# A nanobody mutation series against an extracellular polysaccharide biosynthesis enzyme

Our target was an enzyme from Enterobacterales involved in the biosynthesis of extracellular polysaccharides.

Target sequence: MTYPHQPDHITLVITHGVQRDKLTEYEHWLEKLMADAAGFAGYQSVKILRPVHGETIYTVLVRFDNIDNLYQWIQSGQRESREKALASLLSGQEYIELRTQA

Starting nanobody, numbered sequentially along the chain: QVQLVESGGGVVQPGRSLRLSCAASGFTYVSLSEGWYRQAPGKQRELVASIYSIDGLTNYADSVKGRFTISRDNSKNTMYLQMNSLKPEDTAVYYCAKEVLPTLYITEQYWGQGTQVTVSS

This is the structural model for those sequences.
Amino acid sequence: MTYPHQPDHITLVITHGVQRDKLTEYEHWLEKLMADAAGFAGYQSVKILRPVHGETIYTVLVRFDNIDNLYQWIQSGQRESREKALASLLSGQEYIELRTQA
Amino acid sequence: QVQLVESGGGVVQPGRSLRLSCAASGFTYVSLSEGWYRQAPGKQRELVASIYSIDGLTNYADSVKGRFTISRDNSKNTMYLQMNSLKPEDTAVYYCAKEVLPTLYITEQYWGQGTQVTVSS
């Protein structure tokens, strides 16, 4: 039996504007993101705030138990091809924020 | 455009204290971590202390625990290293570093030019 510390959780907040003709491809990218993140230690959840009909802005919330585990996941995805594939789906700049519980 | 500038190095006697500063400018991406590294002649650069930007969690090399303290002043966008009870083996060039996340898959690390700390009698 382990006694986990009461961990702070860290949420990565990702905002994507998606090209209108790339929404289906972007949804496939989201599926891969969720499967990839779920394989890492400290993964807690992912929540997708999808755009209302006719809009193209997504907000993706990925939660980990601590910053070290989140960092391991972020660094594991450092691949030129993955970055280029994502960039080809977006209509603008990616916005990234970090949040923690107060 | 982005810049890290260290200051506060110098020559001091063993047992004395120094405070290093690292002023950051020009950064627009979310910051992941900041830290101090040091490199003595003929040795590899080693982590001395780090601080995560989001939660302030700190990490220290075993050789400096209890003597060195890393901190930030967000209003000045400046990181500090308070070095107490200095020993000759702390003699090195000290570098500040900052790691940022420009996009989900890519991290970037930036370094200052370094400041010399010499601890000798």

Every structure and outcome here was predicted by computation, and none was measured in the laboratory.

## D55I + L104R

We begin with D55I in the binder's CDR2 and L104R in its CDR3, which together weakened predicted binding. One mutation removed a negative charge, and the other put a positive charge in place of a hydrophobic side chain. Neither this design nor the start could be placed reliably on the target, so contacts offered no explanation. The start remained the parent sequence, the one on which the next design was built.

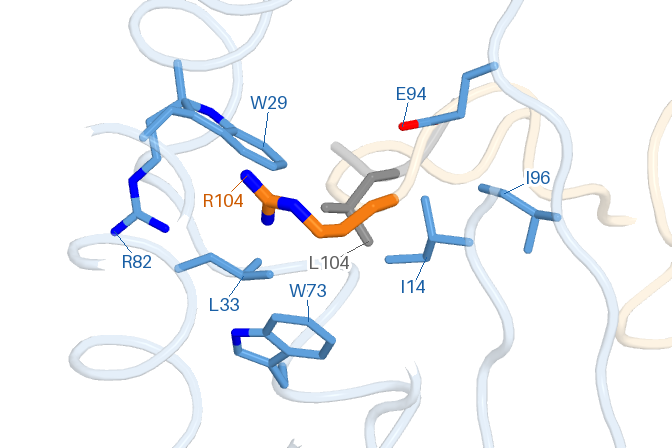
L104R is shown near target I14, W29, W73 and E94, with the old side chain gray, the new one orange and target residues blue. The close-ups each come from a single predicted structure, whose polar contacts are dashed; the text follows the consensus of the predictions, so the two can differ.

## L101N + Y105L

Predicted binding was also weaker with L101N + Y105L. CDR3 traded a leucine for a polar amide and gave up an aromatic ring. The binding geometry was still uncertain, and neither mutation was kept.

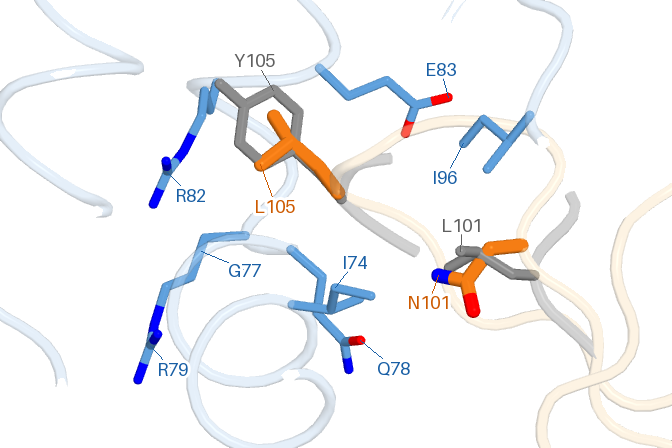
Y105L and L101N appear with target I74, Q78, R82 and I96.

## I54F + T107L

Combining I54F with T107L likewise gave weaker predicted binding than the start. Both added hydrophobic bulk, in CDR2 and CDR3 respectively, but without a dependable model of the complex we could not say what either touched.

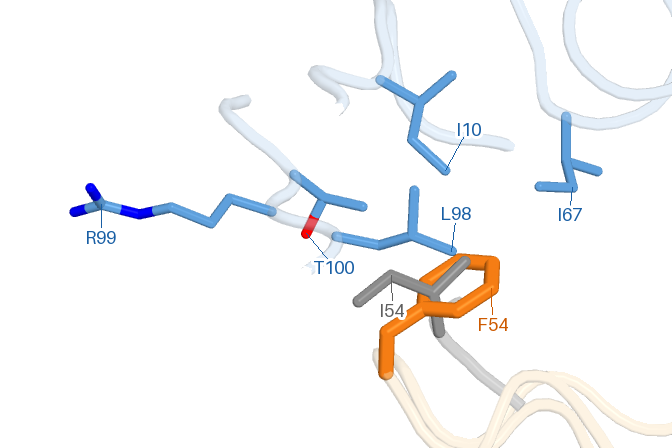
I54F is drawn beside target I10, I67, L98 and T100.

## I54L + E99L + T103M

With I54L + E99L + T103M, predicted binding became stronger, and the nanobody took up a well-defined position. Its L54 rested against target I10, I67, L98 and T100, a largely nonpolar patch. In CDR3, M103 met target L86, while L99 only grazed target Q75.

Replacing a charged and a polar residue with hydrophobic ones may have made CDR3 easier to bury, though no single mutation could take the credit. All three entered the parent sequence.

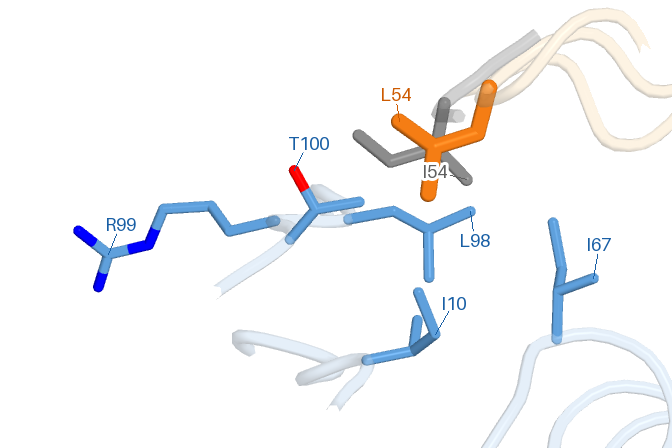
I54L is shown among target I10, I67, L98 and T100.

## S31D + P102K

The next design, S31D + P102K, made predicted binding much stronger. Yet position 31 in CDR1 only brushed target Y71, before and after. In CDR3, P102 had skimmed target E94, and K102 had no lasting partner.

The larger changes lay elsewhere. Binder L32 gained contact with target I74, M103 with target R82, and Y105 with target Q78, while L104 left target W73 and Y105 left target G77. Removing proline's backbone constraint perhaps let CDR3 settle differently, but the mutated residues' own contacts did not explain the gain. Both mutations were carried forward.

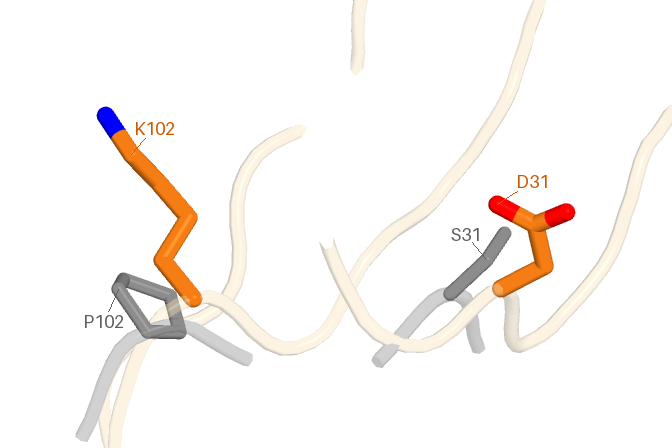
S31D and P102K are shown with no target residue near enough to draw.

## M103I + Y105L

Against this new parent sequence, M103I + Y105L weakened predicted binding. Binder Y105 had nestled among target L33, W73, I74, Q78 and R82, with a hydrogen bond to W73. Leucine, lacking the ring and hydroxyl, instead met target I14, W29 and I96 and made a backbone hydrogen bond to R79. Binder position 103 exchanged packing against target R82 for a glancing contact with E94. The loop seemed to have rearranged, and the design was set aside.

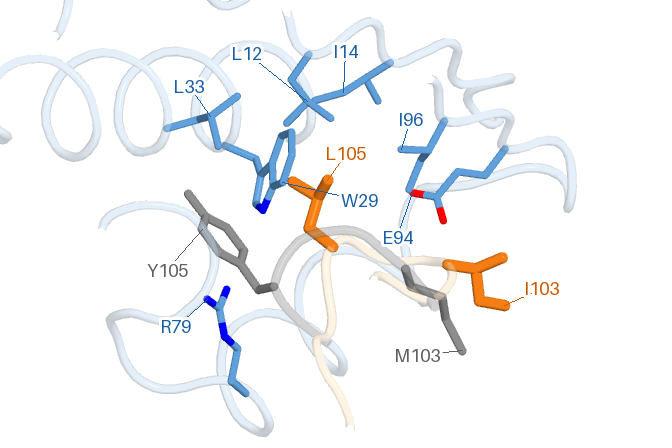
Y105L and M103I appear with target I14, W29, R79, E94 and I96.

## D31R + I106N

Predicted binding was much weaker after D31R + I106N. Binder position 31 stayed at the fringe of target Y71 despite its reversed charge. In CDR3, I106 had lain against target R79 and R82, whereas asparagine hydrogen-bonded to target E83. Neighboring Y105 lost its hydrogen bond to target W73 and its packing on Q78. One new polar contact apparently could not make up for the disturbance around it.

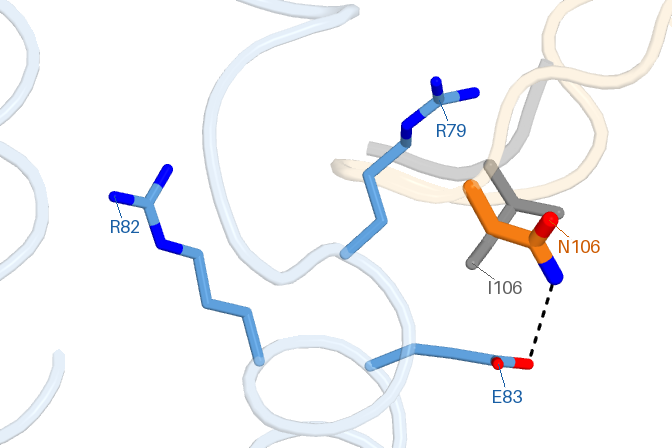
I106N is drawn with target R79, R82 and E83.

## Y52G + L54I

Two CDR2 mutations, Y52G + L54I, strengthened predicted binding. Binder Y52 had covered target I67, D68 and Y71 and hydrogen-bonded to D68, and glycine kept only a faint contact with I67. Position 54, isoleucine once more, held on to target I10 and T100 and exchanged I67 for L98 and R99.

Nearby, binder D55 gained packing on target P7 and a hydrogen bond to the I67 backbone, and binder L57 reached target Q6, although binder L32 and M103 lost contacts. Removing the large ring may have let CDR2 sit closer, but the two mutations were not separated. This design became the parent sequence.

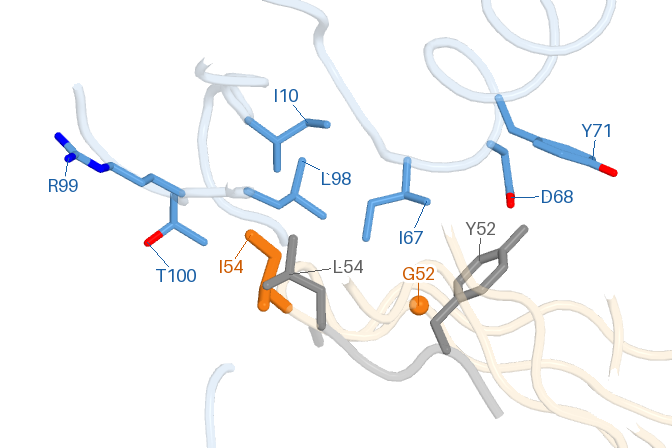
L54I and Y52G are shown with target I10, I67, D68, Y71 and L98.

## V30P + M103T + L104I

V30P + M103T + L104I left predicted binding much weaker. In CDR1, proline touched target I96 and L98 just as valine had. Binder T103 added a hydrogen bond to its existing partner, target E83. Binder I104 retained target I14, W29 and the backbone hydrogen bond to E94, and added packing on W73 and E94. Notice that the contacts looked richer, so they did not account for the loss.

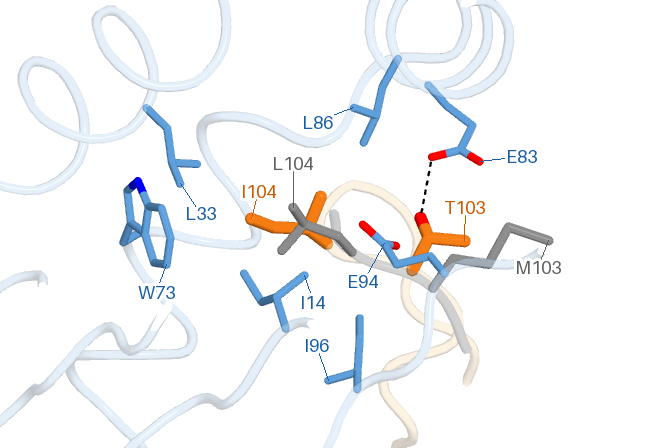
L104I and M103T appear among target I14, W73, E83 and E94.

## G52V + S53T

Back in CDR2, G52V + S53T weakened predicted binding sharply. Valine pressed against target I67, which glycine had hardly reached, while threonine lost serine's light contacts with target I67 and L98. Binder D55 lost both its packing and its hydrogen bond with target I67, and binder L57 left target N66. Two adjacent beta-branched residues may have crowded the loop, despite some new contacts elsewhere.

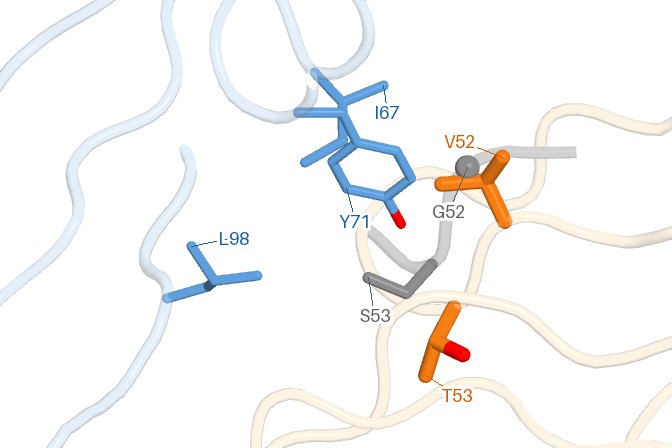
G52V and S53T are drawn beside target I67, Y71 and L98.

## L32V + Y105W

The L32V + Y105W design had weaker predicted binding than the parent sequence. In CDR1, valine kept target Y71 and added I67. In CDR3, tryptophan spread across target L33, W73, I74, G77, R82 and E83, but gave up tyrosine's contact with target W29 and the backbone hydrogen bond to Q78. Binder M103 also left target E83. The bigger ring possibly covered more surface at the expense of fit.

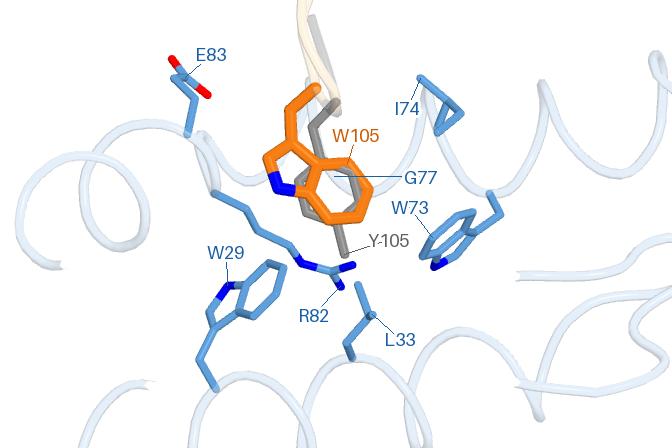
Y105W is shown with target W29, L33, W73, I74 and R82.

## L57R + L104I

Much weaker predicted binding followed L57R + L104I. Binder L57 had leaned on target Q6 and N66, whereas arginine formed a salt bridge with target D68. Around it, binder I54 lost target R99 and T100, and D55 lost target P7. Binder I104 again kept leucine's contacts and added packing on target W73 and E94. Either mutation could have been responsible, and the salt bridge did not rescue the pair.

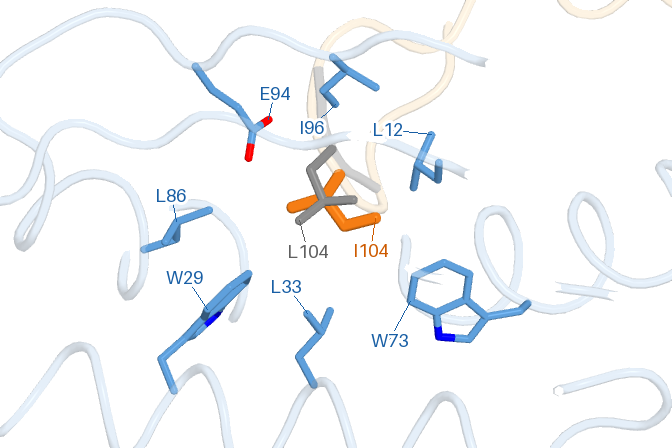
L104I appears among target L12, W29, W73 and E94.

## E34M + I54V + L57T

Together, E34M + I54V + L57T weakened predicted binding. Position 34 in CDR1 had no persistent target contact in either form. In CDR2, the shorter V54 lost target R99, and T57 traded target Q6 and N66 for a marginal contact with D68. Trimming these side chains plausibly loosened the loop's packing.

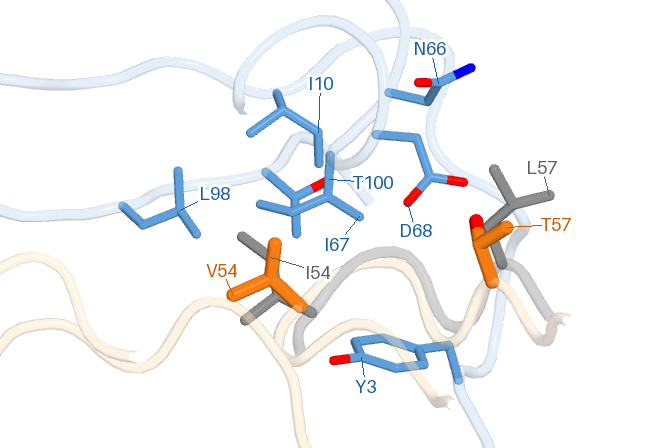
I54V and L57T are drawn with target I10, N66, D68, L98 and T100.

## L57S + I106L

For L57S + I106L, predicted binding was far weaker. Serine gave up target Q6 and N66 and merely skirted I67 and D68. In CDR3, position 106 swapped packing on target E83 for a backbone hydrogen bond to Q78. This again suggested a role for leucine at binder position 57, although the changed branching at 106 could also have mattered.

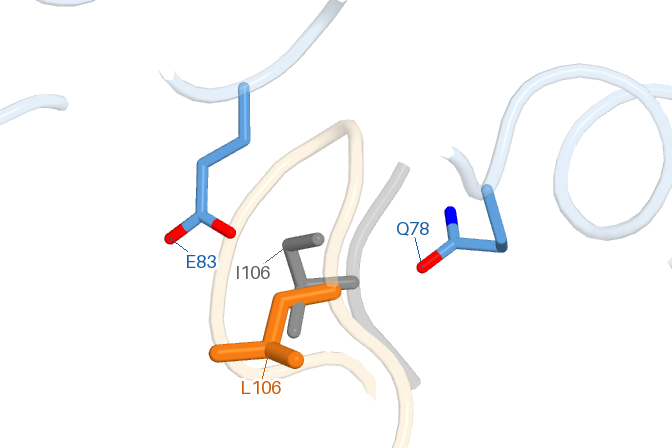
I106L is shown with target Q78 and E83.

## L32V + S53D + L104I

L32V + S53D + L104I greatly weakened predicted binding. This time binder V32 lost target Y71, and D53 found no stable partner where serine had brushed target I67 and L98. Binder I104 kept the backbone hydrogen bond to target E94 and packed against it, but left I14 and W29. With binder L101 also losing target I74, reduced hydrophobic burial was a likely contributor.

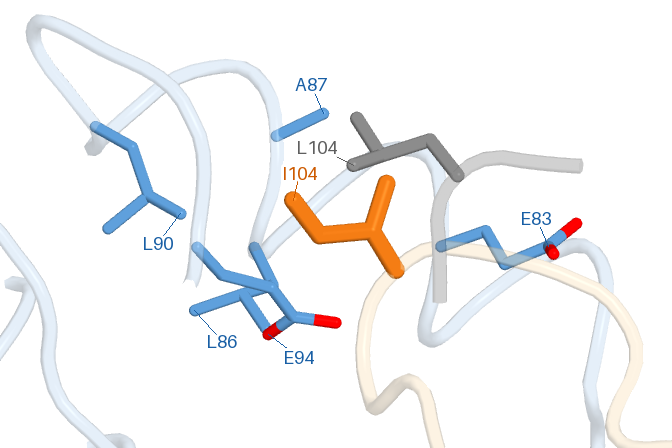
L104I appears near target E83, L86 and E94, with the old binder superimposed on the new pose.

## L99Y + Y105R

Predicted binding became much weaker with L99Y + Y105R, and the nanobody could no longer be positioned reliably. In the parent sequence, L99 had contacted target Y71, and Y105 had lain against target W29, G77 and R82. Extra bulk at 99, or a positive charge near target R82, might have disrupted CDR3.

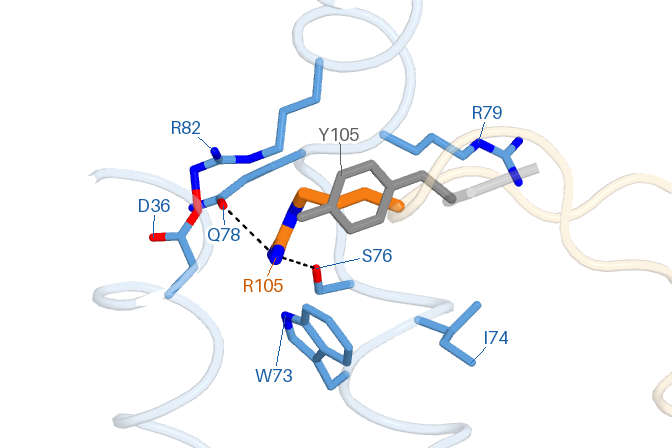
Y105R is drawn near target W73, Q78, R79 and R82.

## D31L + L57T + N59H

The combination D31L + L57T + N59H gave weaker predicted binding. Binder position 31 still only grazed target L98, and histidine at 59 in CDR2 preserved the hydrogen bond to target D68. The clearest local change was at binder position 57, where packing on target Q6 and N66 dwindled to light contacts with Q6 and D68. Binder M103 also lost target E83, so the cause was not isolated.

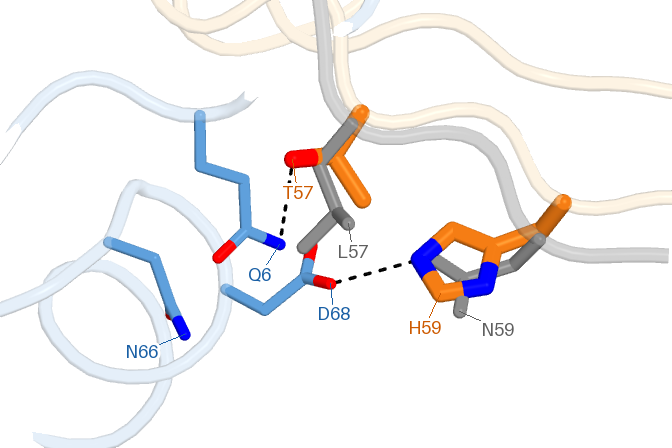
L57T and N59H are shown beside target Q6, N66 and D68.

## S53A + D55E + T107R

With S53A + D55E + T107R, predicted binding was much weaker and the complex became ill-defined. Binder S53 had made little contact, but D55 had hydrogen-bonded to the target's I67 backbone, and T107 had touched target Y71 and hydrogen-bonded to Q78. Such bonds depend on distance, so the longer glutamate and arginine may have overshot their partners.

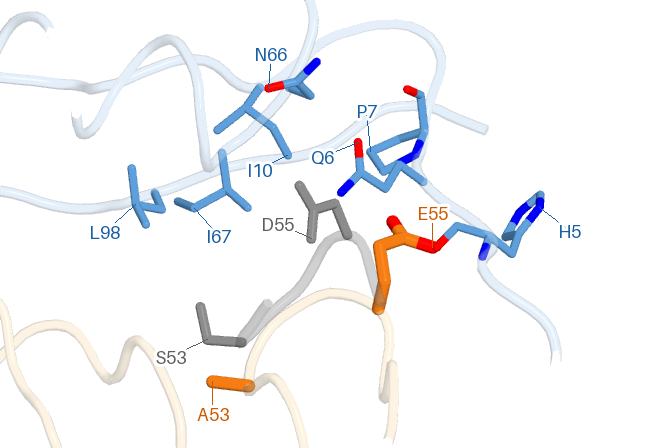
D55E and S53A appear with target P7, N66, I67 and L98.

## M103T + L104I

M103T + L104I also produced far weaker predicted binding, so the earlier loss with this pair had not required V30P. Again T103 hydrogen-bonded to target E83, and I104 added packing on target W73 and E94. Over in CDR2, I54 lost target R99 and T100, while D55 left target P7 and approached the like-charged D68. Beta-branching in CDR3 may have shifted the whole nanobody, and the parent sequence stood.

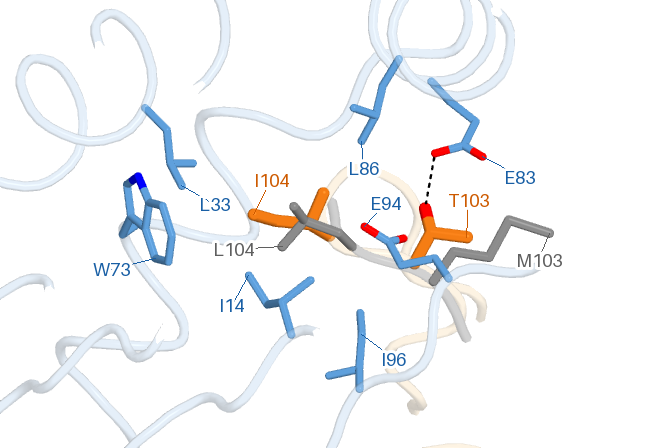
L104I and M103T are drawn with target I14, W73, E83 and E94.

## The best design: S31D + Y52G + E99L + P102K + T103M

The best design was the parent sequence established by Y52G + L54I, with much stronger predicted binding than the start. Position 54 had returned to its original isoleucine.

Final sequence: QVQLVESGGGVVQPGRSLRLSCAASGFTYVDLSEGWYRQAPGKQRELVASIGSIDGLTNYADSVKGRFTISRDNSKNTMYLQMNSLKPEDTAVYYCAKLVLKMLYITEQYWGQGTQVTVSS

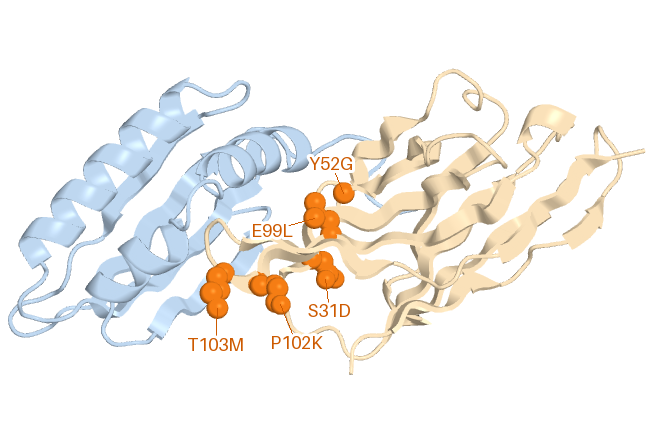
The whole final complex is shown with the target pale blue, the binder pale orange and side chains that differ from the start as orange spheres.

So what did this target want from a binder? The predictions favored a largely hydrophobic CDR3, with L99 on target Y71, L101 on target L12, I74 and I96, and L104 on target I14 and W29. Binder Y105 lay against target W29, G77 and R82, while M103 and I106 met target E83. Hydrogen bonds joined binder L104 to target E94, and binder Y105 and T107 to target Q78. CDR1 added V30 against target I96 and L98, and L32 against target Y71.

In CDR2, the predictions favored glycine at 52, isoleucine at 54 against target I10 and L98, and leucine at 57 against target Q6 and N66. Short polar side chains completed the fit, with D55 bonding to the target's I67 backbone and N59 to target D68.

They disfavored designs carrying isoleucine at binder position 104, replacements for L57 or Y105, added bulk at 52 and 53, or longer charged residues at 55 and 107. Those mutations always came with others, so each warning remained an inference. Across the series, an extra hydrogen bond, a salt bridge or a larger ring was no guarantee of stronger predicted binding.